Antibody recognition of a loop-rich site on a DUF6431 protein

A site built mostly from loops poses a mixed chemical problem: exposed backbone groups and charged side chains need partners to replace the water they lose on binding, while nonpolar patches between them are best covered. The target here, a DUF6431 domain-containing protein from Eubacteriales, presented such a site to an antibody Fv.

Target sequence: MIVSNKYTKIERNGMYYIIPSSAPECPHCGGAMTVRDSKRRKLILSDGTVQMFVLRRYKCKICGRIHLHLPDIMLPHKHYAREAIIETVRGERNCSAEQSTIYRWNREKMQLECQVLQMEKEAEKESRTEGEPGCRCAGN

Starting design: VH: QITLKESGPTLVKPTQTLTLTCTFSGFSLNTAGVSLSWIRQPPGKALEWLALISSKDIKYNNPSLKSRLTVTKDTSKNQVVLTMTNMDPVDTATYYCARMDFITNESYWGQGTLVTVSS VL: DIQMTQSPSSLSTSVGDRVTITCRASQGDDNFFAWYQQKPGKAPKLLIYEASNLQSGVASRFSGSGSGTDFTFTISSLQPEDVATYFCQQLLGGVLTFGQGTKLEIK

Folding the sequences together gives this model.
């Protein structure tokens, strides 16, 4: 999975297409990648509004691994917007999600916050100064 | 100008370990899409791929030889080293290193070095 | 494991003739497939990448086609300088596999 803030969002036929600024390199081996296919994915805003996205999957020419290109407004395996989830677990916003869903997010709070820190590091592409305390994020 | 050159012993005795060095210039192995492969060719026979090292140091070995092969790189010296254990006369071949760039679709080969394995 | 079957193993034909060489891969669903030319005493030279794309500086009489497991290399009109051994090559899952080669000669 490749998370990026370098993309163009194009609205077409009621869907949002995410077009990366350049073909990403393979996060595993560094090989060149080609577009394999597209995957539809819904994004639910904090107010319950649903947006439909079309995301690219890339295949590495060397290792053959398939990677989903994920815009930075999304979290892996979550339908709610990154902002909606993170602000909810921080107590900064009420979300329209069901209580059972919010309960699961709160159980995962440490993992979710680590994922955001890792995504921010990758988007900046710089040698990092010390960020959050020594969190190891699973699903990297 | 991209160049690659293989160096190492030209004669090796059976059971010995072969160490070959690929010295290259005009590119960095850390460049996205670039990889370096070791390939051999027995006299009059087909090409056989041995190993590949990717720009992120992921290594792939020919499955039929994988326990015998080690590939390492030294980016400070622009070198990639192949080590092949337990040499046998059937391993007599010309050994090539090759840069393969999967973004530009370019392929650059060294001139090759003949390694003879005999008593 | 991937096996490459290249045919014919050798071919003798005349200047101006059309040459066809085939490769069958035991596995494949992507066009990470290439054709190489090798003259005696020289390293191989890449002619065709991704099954059908002509490499820069390669004569237009060379072409490639195919997908999946079946691939074809063609010389539309054989020239004297085309005498060489030709290899197909696949890259799949980090593993490169070469065909056995086709030795091309002129009658």
């Amino acid at each position: 999975m490749i998370v990026s803030n370098k993309y163009t969002k194009i609205e077409r036929n009621g869907m949002y297409y995410i077009i990366p600024s350049s073909a990403p390199e393979c996060p595993h081996c560094g090989g060149a990648m080609t577009v394999r296919d597209s995957k539809r994915r819904k994004l639910i805003l904090s107010d319950g509004t649903v947006q439909m996205f079309v995301l690219r999957r890339y295949k590495c020419k060397i290792c053959g691994r398939i990677h989903l290109h994920l815009p930075d407004i999304m979290l892996p395996h979550k339908h709610y917007a990154r902002e909606a989830i993170i602000e909810t677990v921080r107590g900064e916003r009420n979300c329209s999600a069901e209580q059972s869903t919010i309960y699961r997010w709160n159980r995962e709070k440490m993992q979710l916050e680590c994922q955001v820190l890792q995504m921010e590091k990758e988007a900046e592409k710089e040698s990092r100064t010390e960020g959050e305390p020594g969190c190891r994020c699973a699903g990297n | 100008q991209i160049t690659l050159k293989e160096s190492g012993p030209t004669l090796v005795k059976p059971t010995q370990t072969l160490t070959l060095t690929c010295t290259f210039s005009g590119f960095s192995l850390n460049t996205a899409g670039v990889s370096l492969s070791w390939i051999r060719q027995p006299p009059g026979k087909a090409l056989e791929w041995l190993a590949l090292i990717s720009s992120k140091d992921i290594k792939y070995n020919n499955p039929s030889l994988k326990s015998r092969l080690t590939v390492t790189k030294d980016t400070s010296k622009n070198q990639v080293v192949l080590t092949m254990t337990n040499m046998d006369p059937v391993d007599t071949a010309t050994y090539y290193c090759a840069r393969m760039d999967f973004i530009t679709n370019e392929s650059y080969w060294g001139q090759g070095t003949l390694v003879t394995v005999s008593s | 494991d991937i096996q490459m079957t290249q045919s014919p193993s050798s071919l003798s034909t005349s200047v101006g003739d059309r040459v066809t060489i085939t490769c069958r891969a035991s596995q494949g669903d992507d066009n990470f497939f290439a054709w190489y030319q090798q003259k005696p005493g020289k390293a191989p030279k890449l002619l065709i990448y991704e099954a059908s794309n002509l490499q820069s500086g390669v004569a237009s009489r060379f072409s490639g086609s195919g997908s999946g497991t079946d691939f074809t290399f063609t010389i539309s009109s054989l020239q004297p300088e085309d005498v060489a051994t030709y290899f197909c090559q696949q890259l799949l899952g980090g593993v490169l596999t070469f065909g056995q080669g086709t030795k091309l000669e002129i009658k």

All structures and effects on binding described here came from computation, and none was measured. Residues are numbered sequentially along each chain, without an antibody numbering scheme.

In the starting design, the heavy chain lay against the target loop spanning Ala23 to Ala32. The light chain and CDR-H3 met a second target loop, at Lys61 and Ile62, and the light chain also reached Lys59 on the adjoining strand. Each candidate was made from, and compared with, the best design so far, called the reference.

1. Heavy-chain S55G removed a CDR-H2 hydroxyl that hydrogen-bonded to the backbone of target Gly30. The edit was predicted to be damaging and was not kept. No reliable complex emerged, so the reason is an inference: glycine gave up the side-chain bond and may also have loosened the loop.

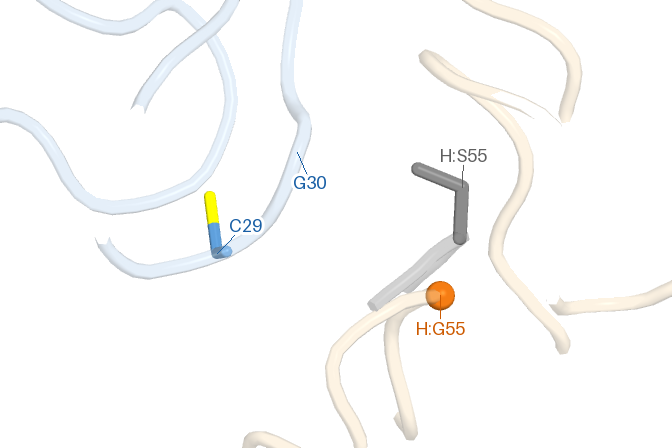
Heavy-chain S55G beside target Cys29 and Gly30, with the old side chain in gray, the new in orange and target residues in blue. Each close-up shows one of several predicted models, with close polar atoms joined by dashes; some don't hold up in repeat predictions, and the text doesn't count them.

2. Heavy-chain I58R put a long, charged side chain in CDR-H2, where isoleucine rested against target His28 and Cys29. By the model, this candidate was about as likely to bind as the reference, which stayed in place. Arginine retained both contacts, probably through its aliphatic stem, and added a hydrogen bond to the backbone of target His28. The cost of desolvating and ordering it may have offset that bond.

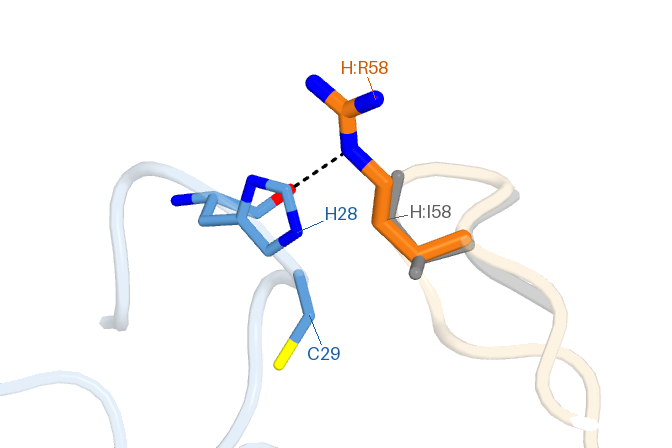
Heavy-chain I58R with target His28 and Cys29.

3. Heavy-chain G33S added a small side chain to a CDR-H1 glycine that shared a backbone-to-backbone hydrogen bond with target Gly30. The model made this candidate less likely to bind, and it was dropped. Its contacts were uncertain, but two backbones so close together may leave little room even for serine.

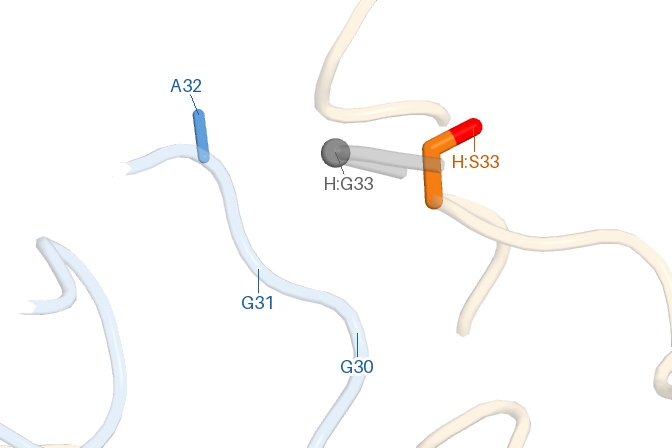
Heavy-chain G33S near target Gly30, Gly31 and Ala32.

4. Heavy-chain S54G stripped the side chain from a CDR-H2 serine that touched target Cys29 and hydrogen-bonded to its backbone. A damaging effect was predicted, so serine stayed. The candidate could not be placed with confidence; loss of the hydroxyl's bond is a plausible cause.

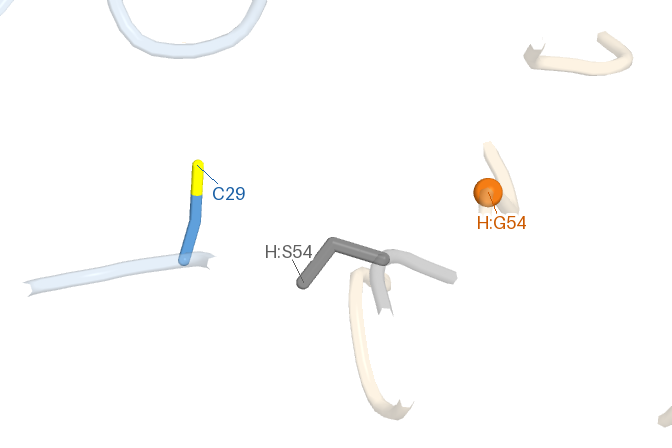
Heavy-chain S54G next to target Cys29.

5. Light-chain G94W placed an indole ring in CDR-L3, where the glycine backbone hydrogen-bonded to that of target Ile62. Binding became less likely, by the model, and the edit was discarded. With no dependable structure, one can only suggest that the ring obstructed the approach of the two backbones.

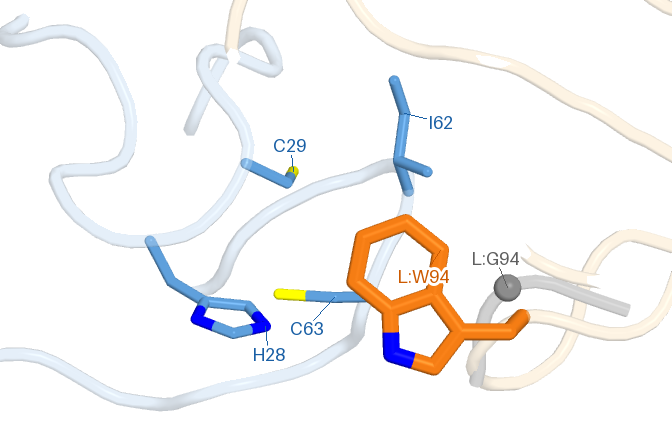
Light-chain G94W laid onto the reference's pose, with target His28, Cys29, Ile62 and Cys63.

6. Heavy-chain S54N replaced the hydroxyl bonded to the backbone of target Cys29 with a longer amide. This edit was predicted to be damaging and was set aside. Its binding geometry remained unresolved. Since glycine also fared worse, the position probably needed serine's particular reach as well as its polarity.

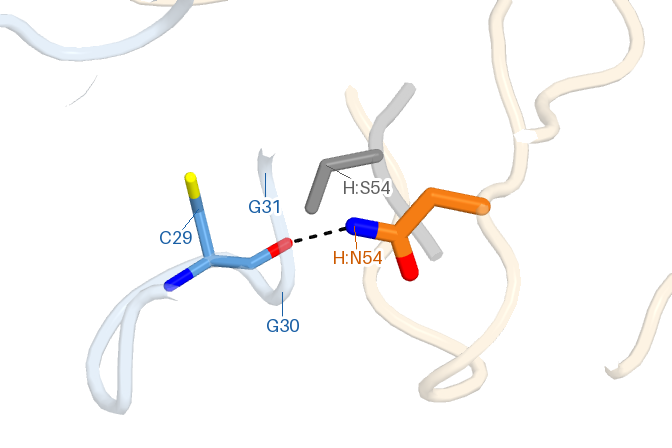
Heavy-chain S54N with target Cys29, Gly30 and Gly31.

7. Light-chain L91K introduced a positive charge in CDR-L3, where leucine lay against target Ile62. The candidate was less likely to bind, by the model, and leucine was retained. No new contacts could be trusted, but lysine would plausibly suit neither that nonpolar partner nor the like charge of nearby target Lys61.

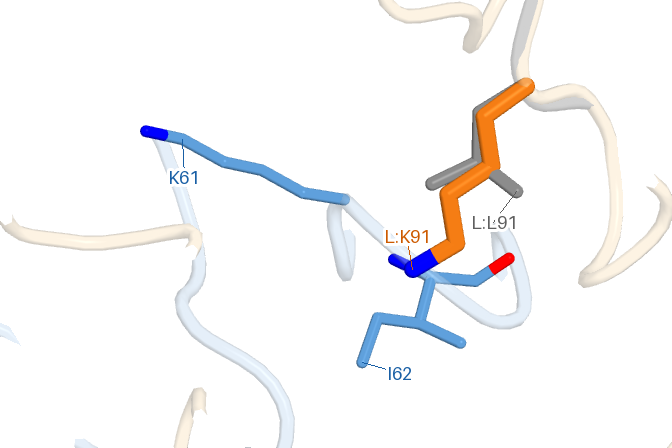
Light-chain L91K laid onto the reference's pose, with target Lys61 and Ile62.

8. Light-chain G94L gave a branched, nonpolar side chain to the glycine paired with the backbone of target Ile62. The prediction was damaging, and the reference stood. The model settled on no clear arrangement. Any benefit from hydrophobic contact was presumably outweighed by crowding or a change in loop shape.

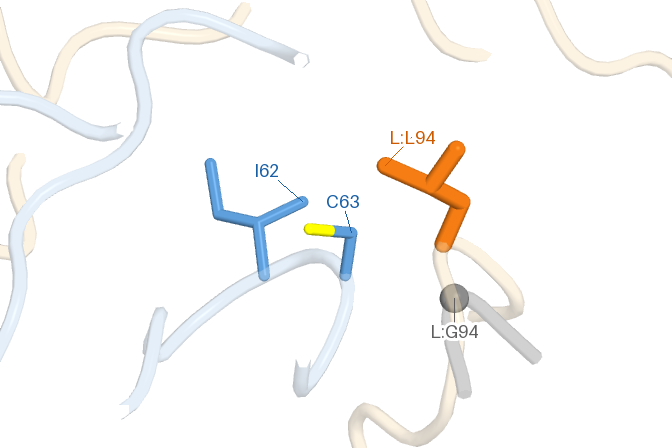
Light-chain G94L beside target Ile62 and Cys63.

9. Light-chain G94R put a flexible, charged side chain at that same backbone contact with target Ile62. It was predicted to be damaging and was not carried forward. Again the complex was uncertain. Aromatic, aliphatic and charged replacements had all fared worse, suggesting that glycine's small size or backbone freedom mattered.

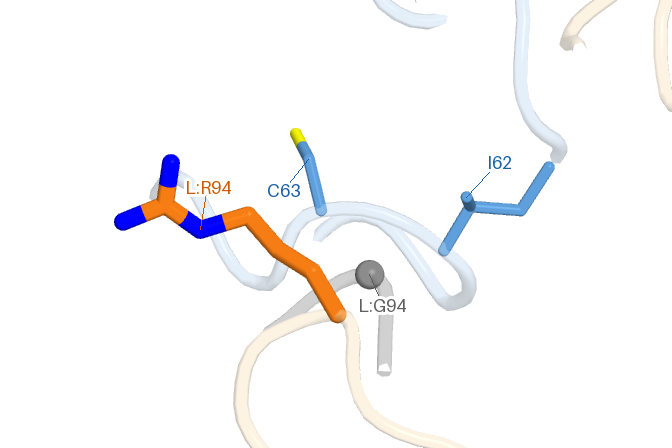
Light-chain G94R beside target Ile62 and Cys63.

10. Heavy-chain I103F exchanged a CDR-H3 isoleucine, in contact with target Ala32, for an aromatic residue. The edit was predicted to be advantageous, and this candidate became the reference. Phenylalanine kept that contact and also reached target Glu25. Its broad ring probably covered more of the loop, including the nonpolar stem of the glutamate.

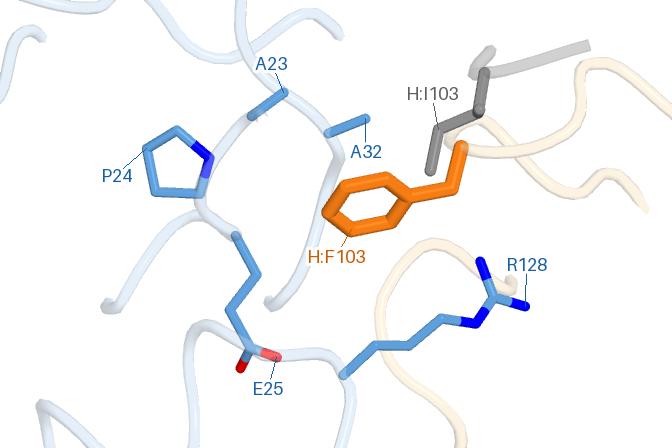
Heavy-chain I103F among target Ala23, Pro24, Glu25, Ala32 and Arg128.

11. Light-chain F32N substituted a small amide for a CDR-L1 ring that leaned on target Lys61. By the model, this candidate was more likely to bind, so the edit joined heavy-chain I103F in the reference. Asparagine hydrogen-bonded to the backbone of target Lys61. Satisfying an exposed backbone group was apparently worth more than the ring's contact.

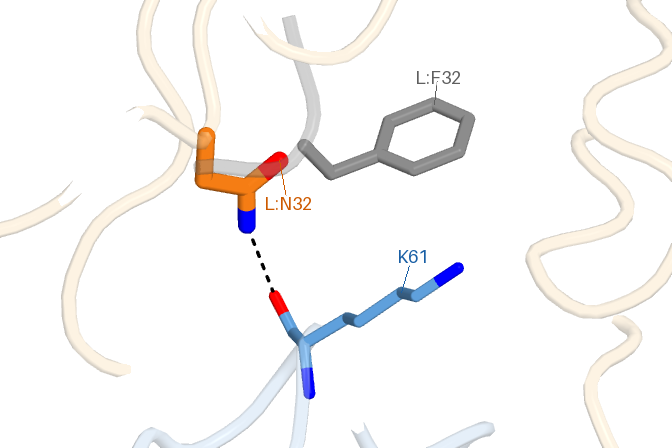
Light-chain F32N next to target Lys61.

12. Heavy-chain G33I put a bulky, beta-branched residue at the CDR-H1 glycine bonded to the backbone of target Gly30. The edit was predicted to be severely damaging and was rejected. No trustworthy pose was obtained. Crowding would fit both this large penalty and the lesser one for serine, although those candidates had different references.

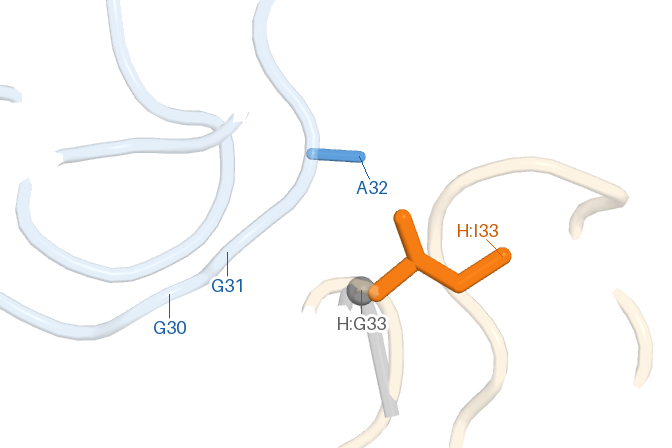
Heavy-chain G33I near target Gly30, Gly31 and Ala32.

13. Heavy-chain I58V shortened the CDR-H2 side chain lying against target His28 and Cys29. It was predicted to be tolerated, with no clear gain, so the reference kept isoleucine. Valine preserved both contacts, as arginine had, which may explain the tolerance. Elsewhere, heavy-chain Ser55 lost its hydrogen bond to target Gly30, suggesting that this bond alone might not explain the damage from heavy-chain S55G.

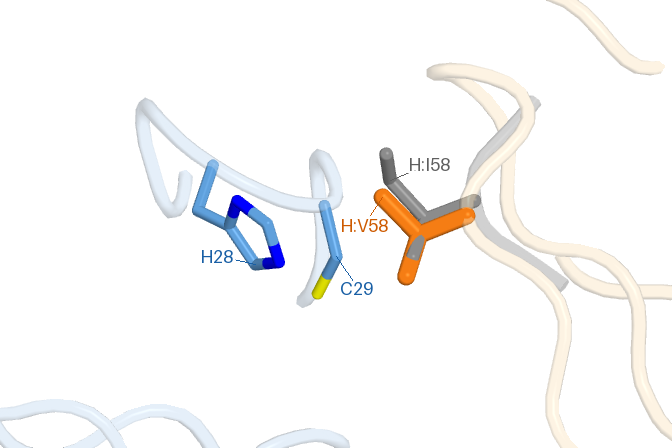
Heavy-chain I58V with target His28 and Cys29.

14. Heavy-chain F102G removed the ring from a CDR-H3 residue that touched target Lys61 and Ile62 and hydrogen-bonded to that lysine through its own backbone. The model made this candidate more likely to bind, and it became the reference. Glycine kept the hydrogen bond and lost the packing, so the contacts did not explain the gain. Relief of crowding or loop strain is one possibility.

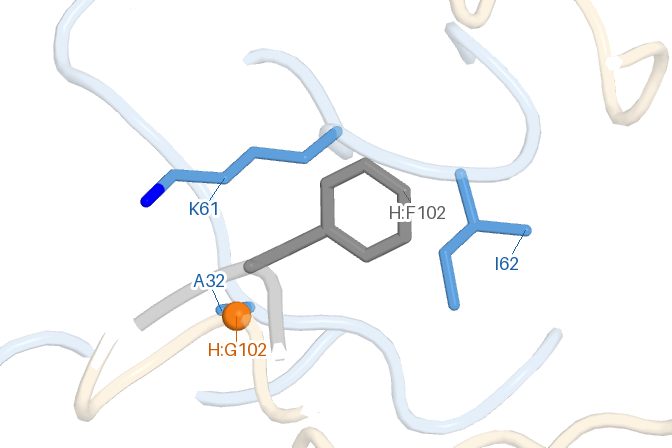
Heavy-chain F102G with target Ala32, Lys61 and Ile62.

The best design combined heavy-chain F102G+I103F with light-chain F32N. By the model, it was far more likely to bind than the starting design, and its interface was predicted with confidence.

Final design: VH: QITLKESGPTLVKPTQTLTLTCTFSGFSLNTAGVSLSWIRQPPGKALEWLALISSKDIKYNNPSLKSRLTVTKDTSKNQVVLTMTNMDPVDTATYYCARMDGFTNESYWGQGTLVTVSS VL: DIQMTQSPSSLSTSVGDRVTITCRASQGDDNNFAWYQQKPGKAPKLLIYEASNLQSGVASRFSGSGSGTDFTFTISSLQPEDVATYFCQQLLGGVLTFGQGTKLEIK

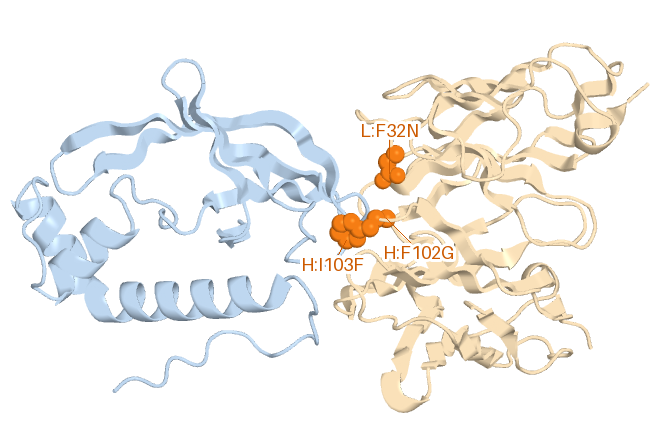
The whole final complex, with the target in pale blue, the binder in pale orange and the side chains that differ from the start as orange spheres.

Overall, the predictions favored a binder that approached the target's loops closely and hydrogen-bonded to their backbone. At target Cys29 and Gly30, this meant small residues: heavy-chain Gly33, Ser54 and Ser55. At target Lys61 and Ile62, it meant an amide at light-chain Asn32 and no side chain at light-chain Gly94, while heavy-chain Gly102 bonded to the lysine through its own backbone.

Nonpolar bulk was favored at heavy-chain Phe103, which in the final design covered target Ala23, Glu25 and Ala32, and at light-chain Leu91, against target Lys61 and Ile62. Heavy-chain position 58 accepted isoleucine, valine or arginine. Salt bridges joined heavy-chain Lys56 to target Glu25, light-chain Asp29 to target Arg36 and Lys59, light-chain Asp30 to target Lys59, and light-chain Glu50 to target Lys61, although no edit tested their importance.

The predictions argued against adding a side chain at heavy-chain Gly33 or a large one at light-chain Gly94, trimming heavy-chain Ser54 or Ser55, lengthening heavy-chain Ser54, and placing a positive charge at light-chain Leu91.